# A nanobody against a tetratricopeptide repeat protein from Nostoc

Target sequence: MAIRLTDTPKVPTLTAEDFFNQGLDKQKKGDLQGAITAYTEAIRLNPNFAPAYYNRGVVRTELGDKKGAITDLQQAADIFKQQGKIEDYQKALEIINQLQK

Starting nanobody, numbered sequentially along the chain, as is the target: QVQLQESGGGLVQAGGSLRLSCAVSGISFWLAIMYWYRQAPGKQRELVAIITSDGRTKYADSAKGRFTISRDNTKNTVYLQMDNLKPEDTAVYYCNADYAFLSYWGQGTQVTVSS

The two are predicted to dock like this:
Amino acid sequence: MAIRLTDTPKVPTLTAEDFFNQGLDKQKKGDLQGAITAYTEAIRLNPNFAPAYYNRGVVRTELGDKKGAITDLQQAADIFKQQGKIEDYQKALEIINQLQK
Amino acid sequence: QVQLQESGGGLVQAGGSLRLSCAVSGISFWLAIMYWYRQAPGKQRELVAIITSDGRTKYADSAKGRFTISRDNTKNTVYLQMDNLKPEDTAVYYCNADYAFLSYWGQGTQVTVSS
Repeated sequence: MAIRLTDTPKVPTLTAEDFFNQGLDKQKKGDLQGAITAYTEAIRLNPNFAPAYYNRGVVRTELGDKKGAITDLQQAADIFKQQGKIEDYQKALEIINQLQK
Repeated sequence: QVQLQESGGGLVQAGGSLRLSCAVSGISFWLAIMYWYRQAPGKQRELVAIITSDGRTKYADSAKGRFTISRDNTKNTVYLQMDNLKPEDTAVYYCNADYAFLSYWGQGTQVTVSS
């Protein structure tokens, strides 16, 4: 979903990107469970929002949830590849590979 | 809190060498892509080198053959070895971490190369 640059509503309608940004803020402050909750809501609003899967995977890695992290990172990788975002795709695969060693 | 602390800058004569370090805390360093940037007075900040989480490197044309980026994941530290320094390399050098679509910056370390 694209946000029009000139027509952003004055009363905010929370988008997947808004929840992703909330997740980023929580992750930056060390609120890892809160970050997972925010990224999960971003994914619910946009199931093709690869950065939310990617970051939830990283936070799950930090929390020791290896299986959950790999699941999320693989979903992010698949979407990045589909979108032609080859560098982001490769970043996700590198983490998966390191987690599987 | 995430901290990036650069060190190793200073005054050096042309042709000399310096090794910059950037110690990283507050994130899982092995997941980060690390960058060195530099900024000369009145100029735009420019990329110098990249090292990926798995150790692959890329260099700006101005750095190729003279600078080497490396990392030590056991010390949570990224390095920039700078050889054959030129006055044109005079700048503040910044380390930068790309971690989960977050960007963290150090405060910079001054490198001054005298002729």

Every structure and effect described here was computed rather than measured.

## Step 1: L102→R

In the binder's CDR3 loop, L102 lay against target L24 and Q27. The L102→R variant seemed, in the prediction, to bind far less strongly than the starting design, which served as the reference. No reliable binding arrangement emerged. A long, charged side chain probably suited this partly hydrophobic patch poorly.

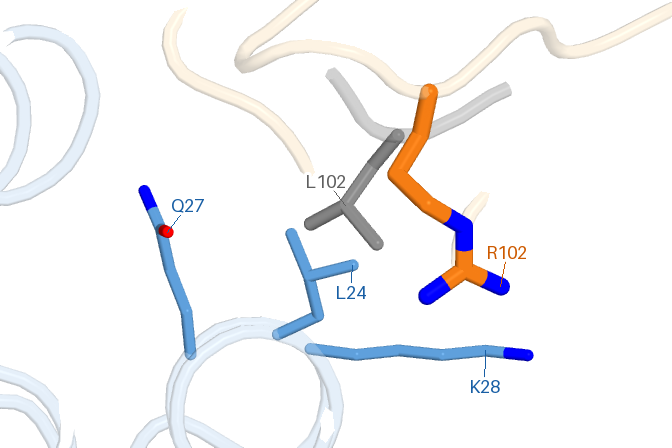
L102→R beside target L24, Q27 and K28, with the old side chain gray, the new one orange and target residues blue. In every panel, a dashed line is a polar contact in that particular model; the text follows the consensus of the predictions, so the two can differ.

## Step 2: R56→W

Binder R56, in CDR2, formed a salt bridge with target E94. The binder bearing R56→W underperformed the reference in the model. Tryptophan found no lasting contact, though whether the lost charge or the bulky ring was responsible remained open.

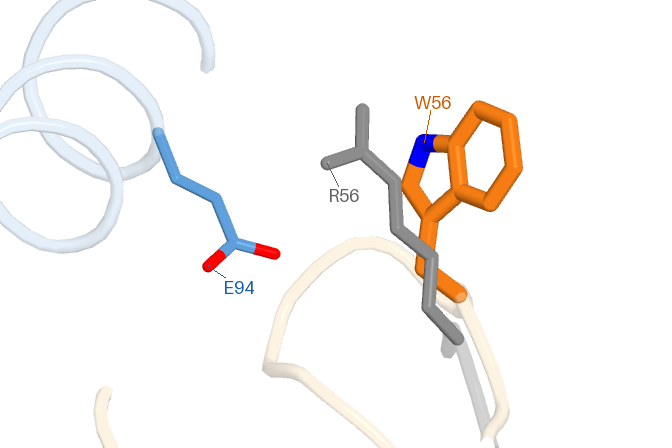
R56→W beside target E94.

## Step 3: Y99→F

Binder Y99, in CDR3, rested on target V58 and hydrogen-bonded to E62. Given Y99→F, the model expected essentially unaltered binding, and the reference stood. Phenylalanine lost the hydrogen bond but touched both residues, suggesting that the ring mattered more than its hydroxyl.

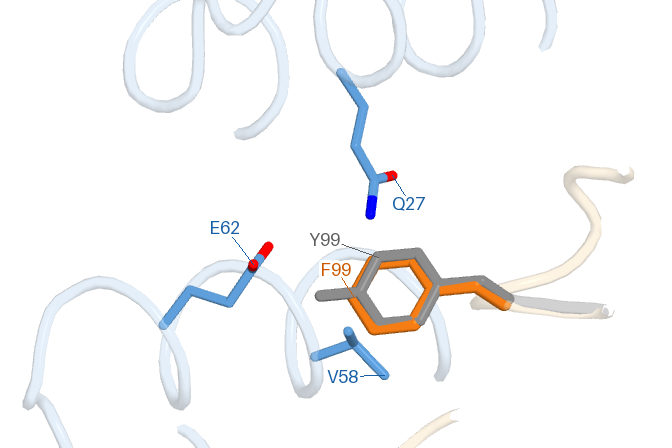
Y99→F beside target Q27, V58 and E62.

## Step 4: L31→G + R56→H

Binder L31, in CDR1, touched target T61 and I95, while R56 paired with E94. With both changed, binding was expected to decrease relative to the reference. Neither new residue kept a stable contact, and binder I33 and D98 lost hold of target K91, although new contacts appeared with I95 and K28. Removing leucine's hydrophobic surface was a plausible cost, but the two changes could not be separated.

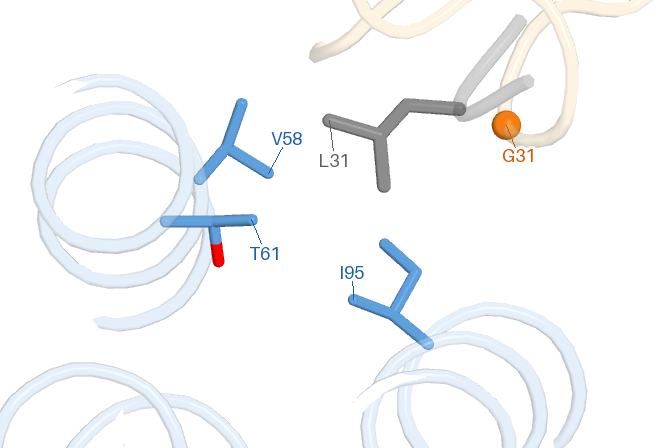
L31→G beside target V58, T61 and I95.

## Step 5: F101→L

Binder F101, in CDR3, sat among target F20, P51, Y54, F80 and D88. For the F101→L variant, predicted affinity fell far below the reference. The model could not place the binder with confidence. Leucine is hydrophobic too, so this pocket, lined with rings, apparently needed the broad, flat face of an aromatic side chain.

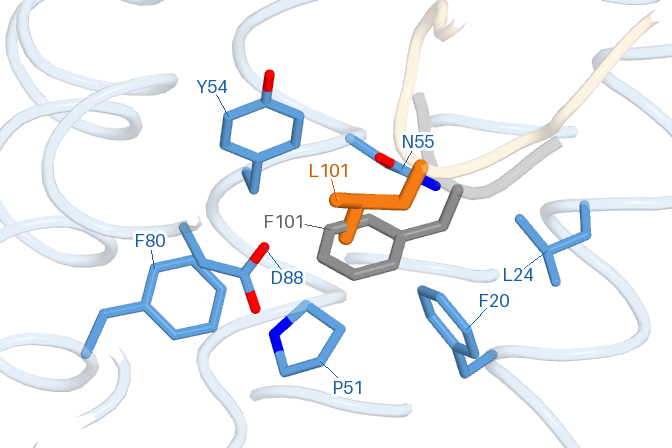
F101→L beside target F20, P51, Y54, F80 and D88.

## Step 6: D98→R + Y104→W

In CDR3, binder D98 formed a salt bridge with target K91, and Y104 leaned on target K28. The computed outcome of changing both was a decline in binding. Tryptophan still met K28, which binder L102 now also reached, but arginine held no consistent contact. Putting a positive charge opposite a lysine was the likelier fault.

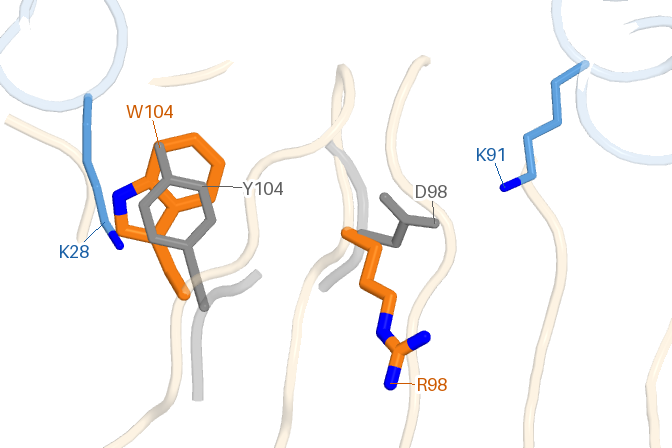
D98→R + Y104→W beside target K28 and K91.

## Step 7: S28→L + D98→E

Binder S28, in CDR1, only grazed target E62, while D98 paired with K91. The double variant seemed, by prediction, to bind far more strongly and became the reference.

Leucine lay against target T61 and E62, and glutamate kept the salt bridge. CDR3 also resettled: binder A100 reached target Y54, L102 reached K28, and the backbone hydrogen bond to N55 passed from A100 to F101. Leucine's added surface, glutamate's longer reach, or both may have produced the gain.

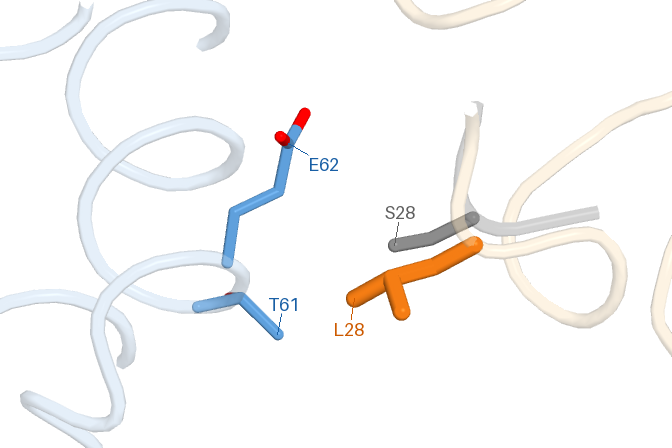
S28→L beside target T61 and E62.

## Step 8: L102→F

Binder L102 now touched target L24, Q27 and K28. The binder bearing L102→F was predicted to underperform the reference. Phenylalanine met the same residues, but binder A100 lost target Y54, and F101 lost its hold on N55. The larger ring probably nudged the neighbouring loop out of position.

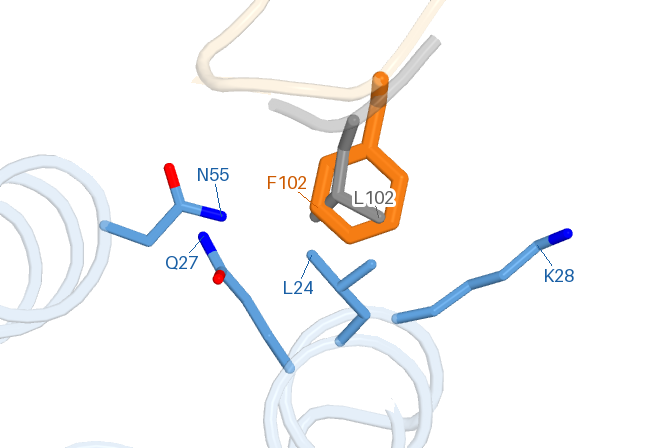
L102→F beside target L24, Q27, K28 and N55.

## Step 9: D54→G + F101→W

Binder D54, in CDR2, pressed against the like-charged target E94, while F101 filled its pocket and bonded to N55. Given both changes, the model expected about the same binding, so neither was kept.

Glycine's backbone hydrogen-bonded to E94, and nearby binder residues gained polar contacts with target E87, E94 and Q98. Tryptophan occupied the pocket and reached D88, without the N55 hydrogen bond. The pocket apparently accepted a larger aromatic, although opposing effects may have cancelled.

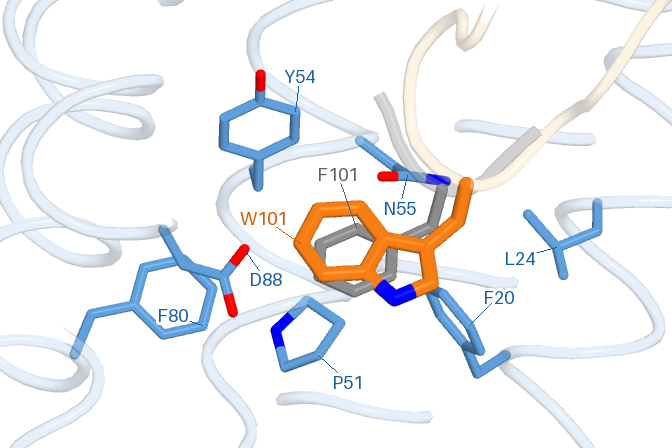
F101→W beside target F20, P51, Y54, N55, F80 and D88.

## Step 10: I33→T + D54→Q

Binder I33, in CDR1, rested on target K91, and D54 on E94. With this pair of changes, binding was expected to fall below the reference. Both new residues only brushed their partners. Any relief of charge repulsion seemed outweighed by looser packing, perhaps because polar threonine covered lysine's hydrocarbon stem less well.

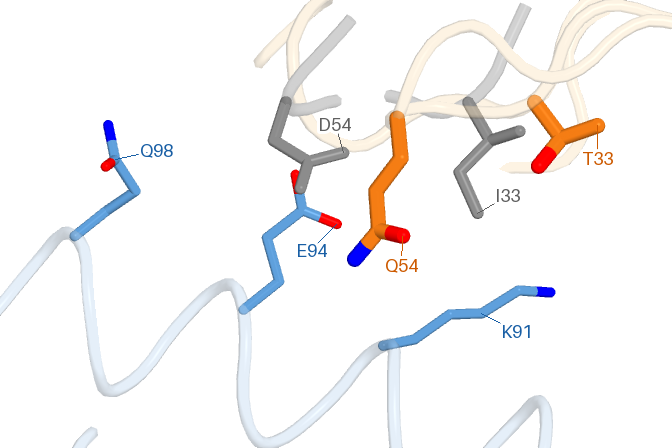
I33→T + D54→Q beside target K91, E94 and Q98.

## Step 11: S53→G + F101→I

Binder S53, in CDR2, skimmed target E94 and Q98, while F101 occupied the aromatic pocket. For the double variant, modelled affinity dropped steeply. Glycine hardly met E94, and isoleucine kept target P51, Y54 and N55 but missed F20 and F80. As in step 5, an aliphatic side chain probably underfilled the pocket, though glycine may have contributed.

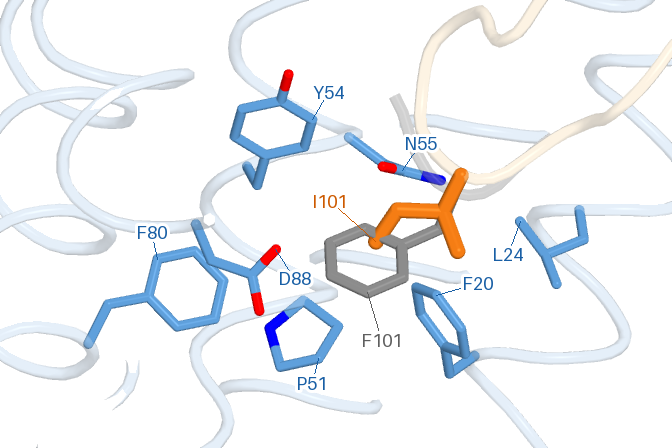
F101→I beside target F20, P51, Y54, N55 and F80.

## Step 12: S53→V

Binder S53, with its faint contacts to target E94 and Q98, was next changed alone. The predicted outcome was an improvement, and this variant became the reference.

Valine packed against E94 and hydrogen-bonded to it through the backbone. Binder T52 gained a hydrogen bond to E94, D54 gained one to Q98, and K58 formed a salt bridge with target E87. A small branched side chain apparently seated CDR2 more firmly against the helix.

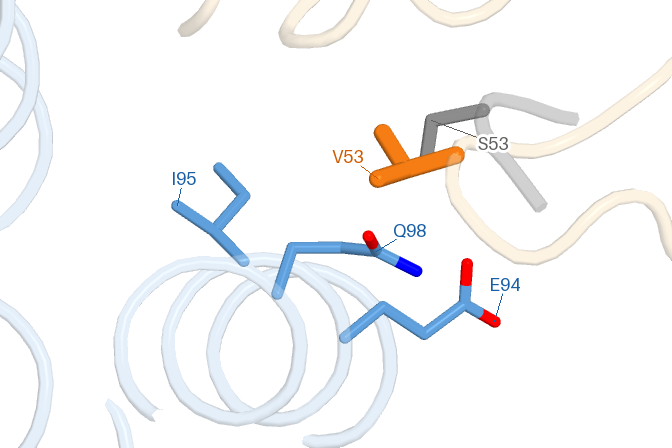
S53→V beside target E94, I95 and Q98.

## Step 13: I33→E + Y99→S

Binder I33 touched target K91, while Y99 covered V58 and bonded to E62. This variant seemed, in the model, to bind far less strongly than the reference.

Glutamate formed a salt bridge with K91 but also approached the negative E94, which binder T52 and V53 released. Serine scarcely reached V58. Repulsion and the missing ring could each have outweighed the new ion pair.

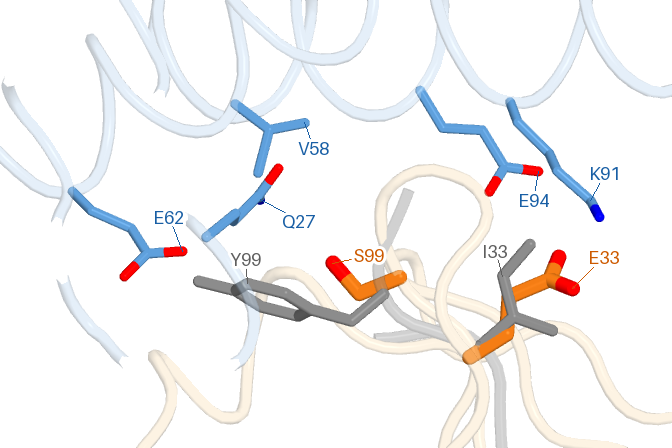
I33→E + Y99→S beside target V58, E62, K91 and E94.

## Step 14: D54→R

Binder D54 hydrogen-bonded to target Q98 and, through its backbone, to the like-charged E94. The binder bearing D54→R was predicted to perform like the reference and was not kept. Arginine retained the packing and backbone bond at E94 but formed no salt bridge, and the Q98 bond and binder K58's pairing with E87 disappeared. Charge alone seemed to decide little here.

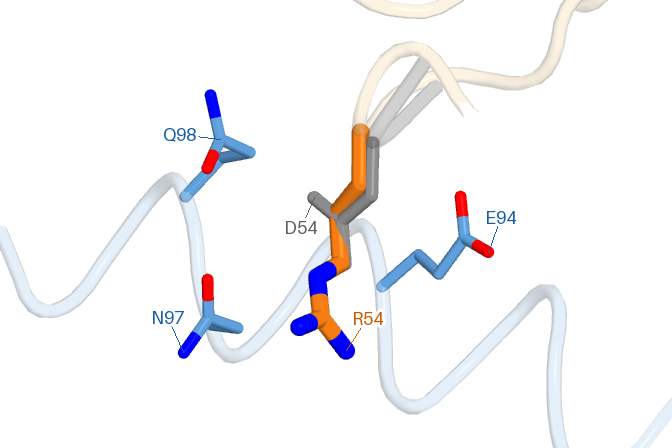
D54→R beside target E94, N97 and Q98.

## Step 15: Y99→F + L102→Y

Binder Y99 met target V58 and E62, and L102 met L24, Q27 and K28. Given both changes, the model expected greatly diminished binding. Phenylalanine kept only V58 and tyrosine only K28, while binder A100 lost its packing against target Y54 and N55. Since Y99→F alone had been neutral in an earlier design, suspicion fell on the large ring at 102, echoing step 8.

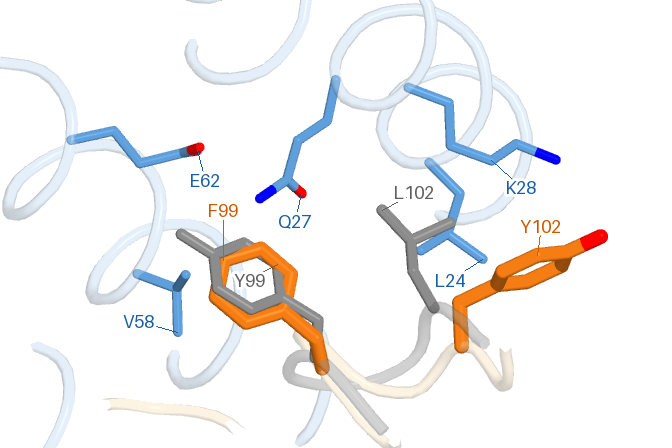
Y99→F + L102→Y beside target L24, Q27, K28, V58 and E62.

## Step 16: I33→V + R56→P

Binder I33 lay on target K91, and R56 paired with E94. With both changed, binding was expected to stay level, leaving the reference in place.

Valine preserved the K91 contact, whereas proline barely reached E94. Binder V53 gained target I95, and D54 bonded to N97. The salt bridge thus appeared dispensable in this setting, so its loss may not fully explain steps 2 and 4.

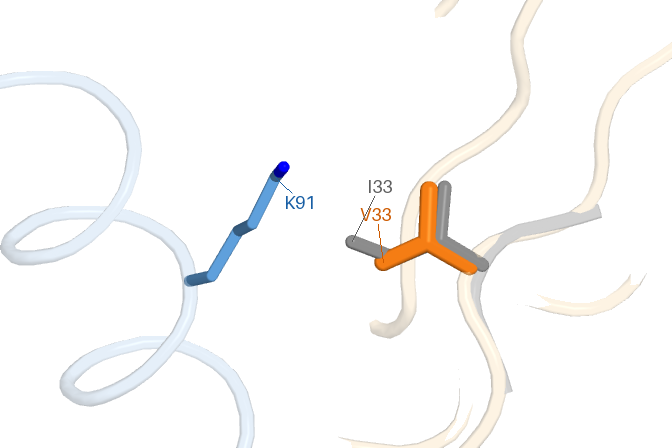
I33→V beside target K91.

## Step 17: W30→S + F101→Y

Binder W30, in CDR1, spread over target T61, I95, Q98 and L99, while F101 sat in the aromatic pocket. For the double variant, predicted affinity increased, and it became the reference.

Serine touched only Q98, but binder L31 extended to target Q98 and L99, and V53 reached I95. Tyrosine kept the pocket contacts except F80. Removing the bulky tryptophan may have let its neighbours settle closer, although this step isolated neither change.

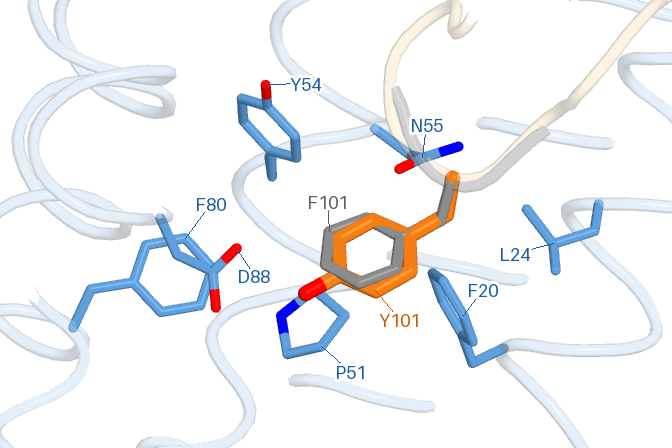
F101→Y beside target F20, P51, Y54, N55 and F80.

## Step 18: A100→V + Y101→F

Binder A100, in CDR3, touched target Y54, N55 and V58, beside Y101 in the pocket. The computed outcome of changing both was no appreciable difference, and the reference stood. Valine kept alanine's partners, and phenylalanine regained F80. Unless the two effects cancelled, the tyrosine hydroxyl mattered little, which would point to W30→S as the source of the previous gain.

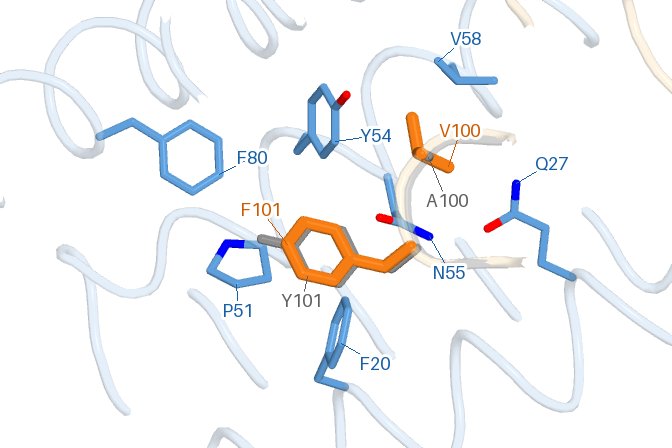
A100→V + Y101→F beside target F20, P51, Y54, N55, V58 and F80.

## The resulting design

The best design came from step 17 and carried S28→L + W30→S + S53→V + D98→E + F101→Y. Its interface was modelled with confidence, and it was predicted to bind far better than the starting nanobody.

Final sequence: QVQLQESGGGLVQAGGSLRLSCAVSGILFSLAIMYWYRQAPGKQRELVAIITVDGRTKYADSAKGRFTISRDNTKNTVYLQMDNLKPEDTAVYYCNAEYAYLSYWGQGTQVTVSS

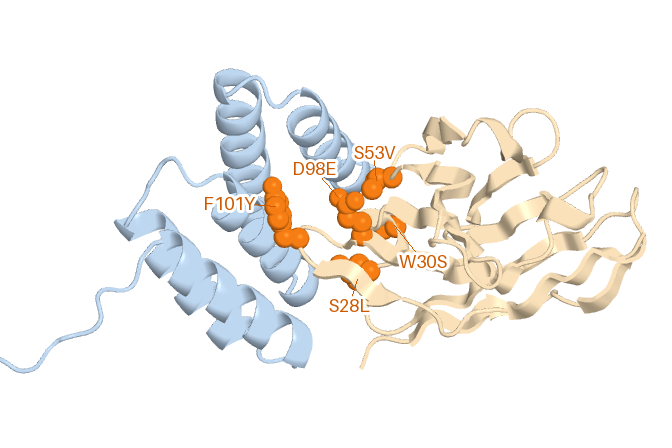
The whole final complex, with the target pale blue, the binder pale orange and the side chains that differ from the start as orange spheres.

## What this target wants from a binder

The predictions favored an aromatic ring at binder position 101, in the pocket around target F20, P51, Y54 and N55, and disfavored aliphatic replacements. At binder 102, leucine suited target L24, Q27 and K28 better than arginine or a ring. Designs fared best with an aromatic at binder 99, over target V58, and a small residue at 100.

At target K91, the predictions favored an acid at binder 98, glutamate in the best design, and isoleucine or valine at 33. Variants with a positive charge at 98, or a polar or acidic residue at 33, fared worse, though always alongside a second change.

Along target T61 and the helix bearing E94 and I95, the favored designs had leucines at binder 28 and 31, valine at 53 and a small serine at 30. Binder 54 and 56 tolerated some very different residues, although tryptophan at 56 was unfavorable. Overall, the predictions rewarded close fit more consistently than added bulk or extra charge pairs.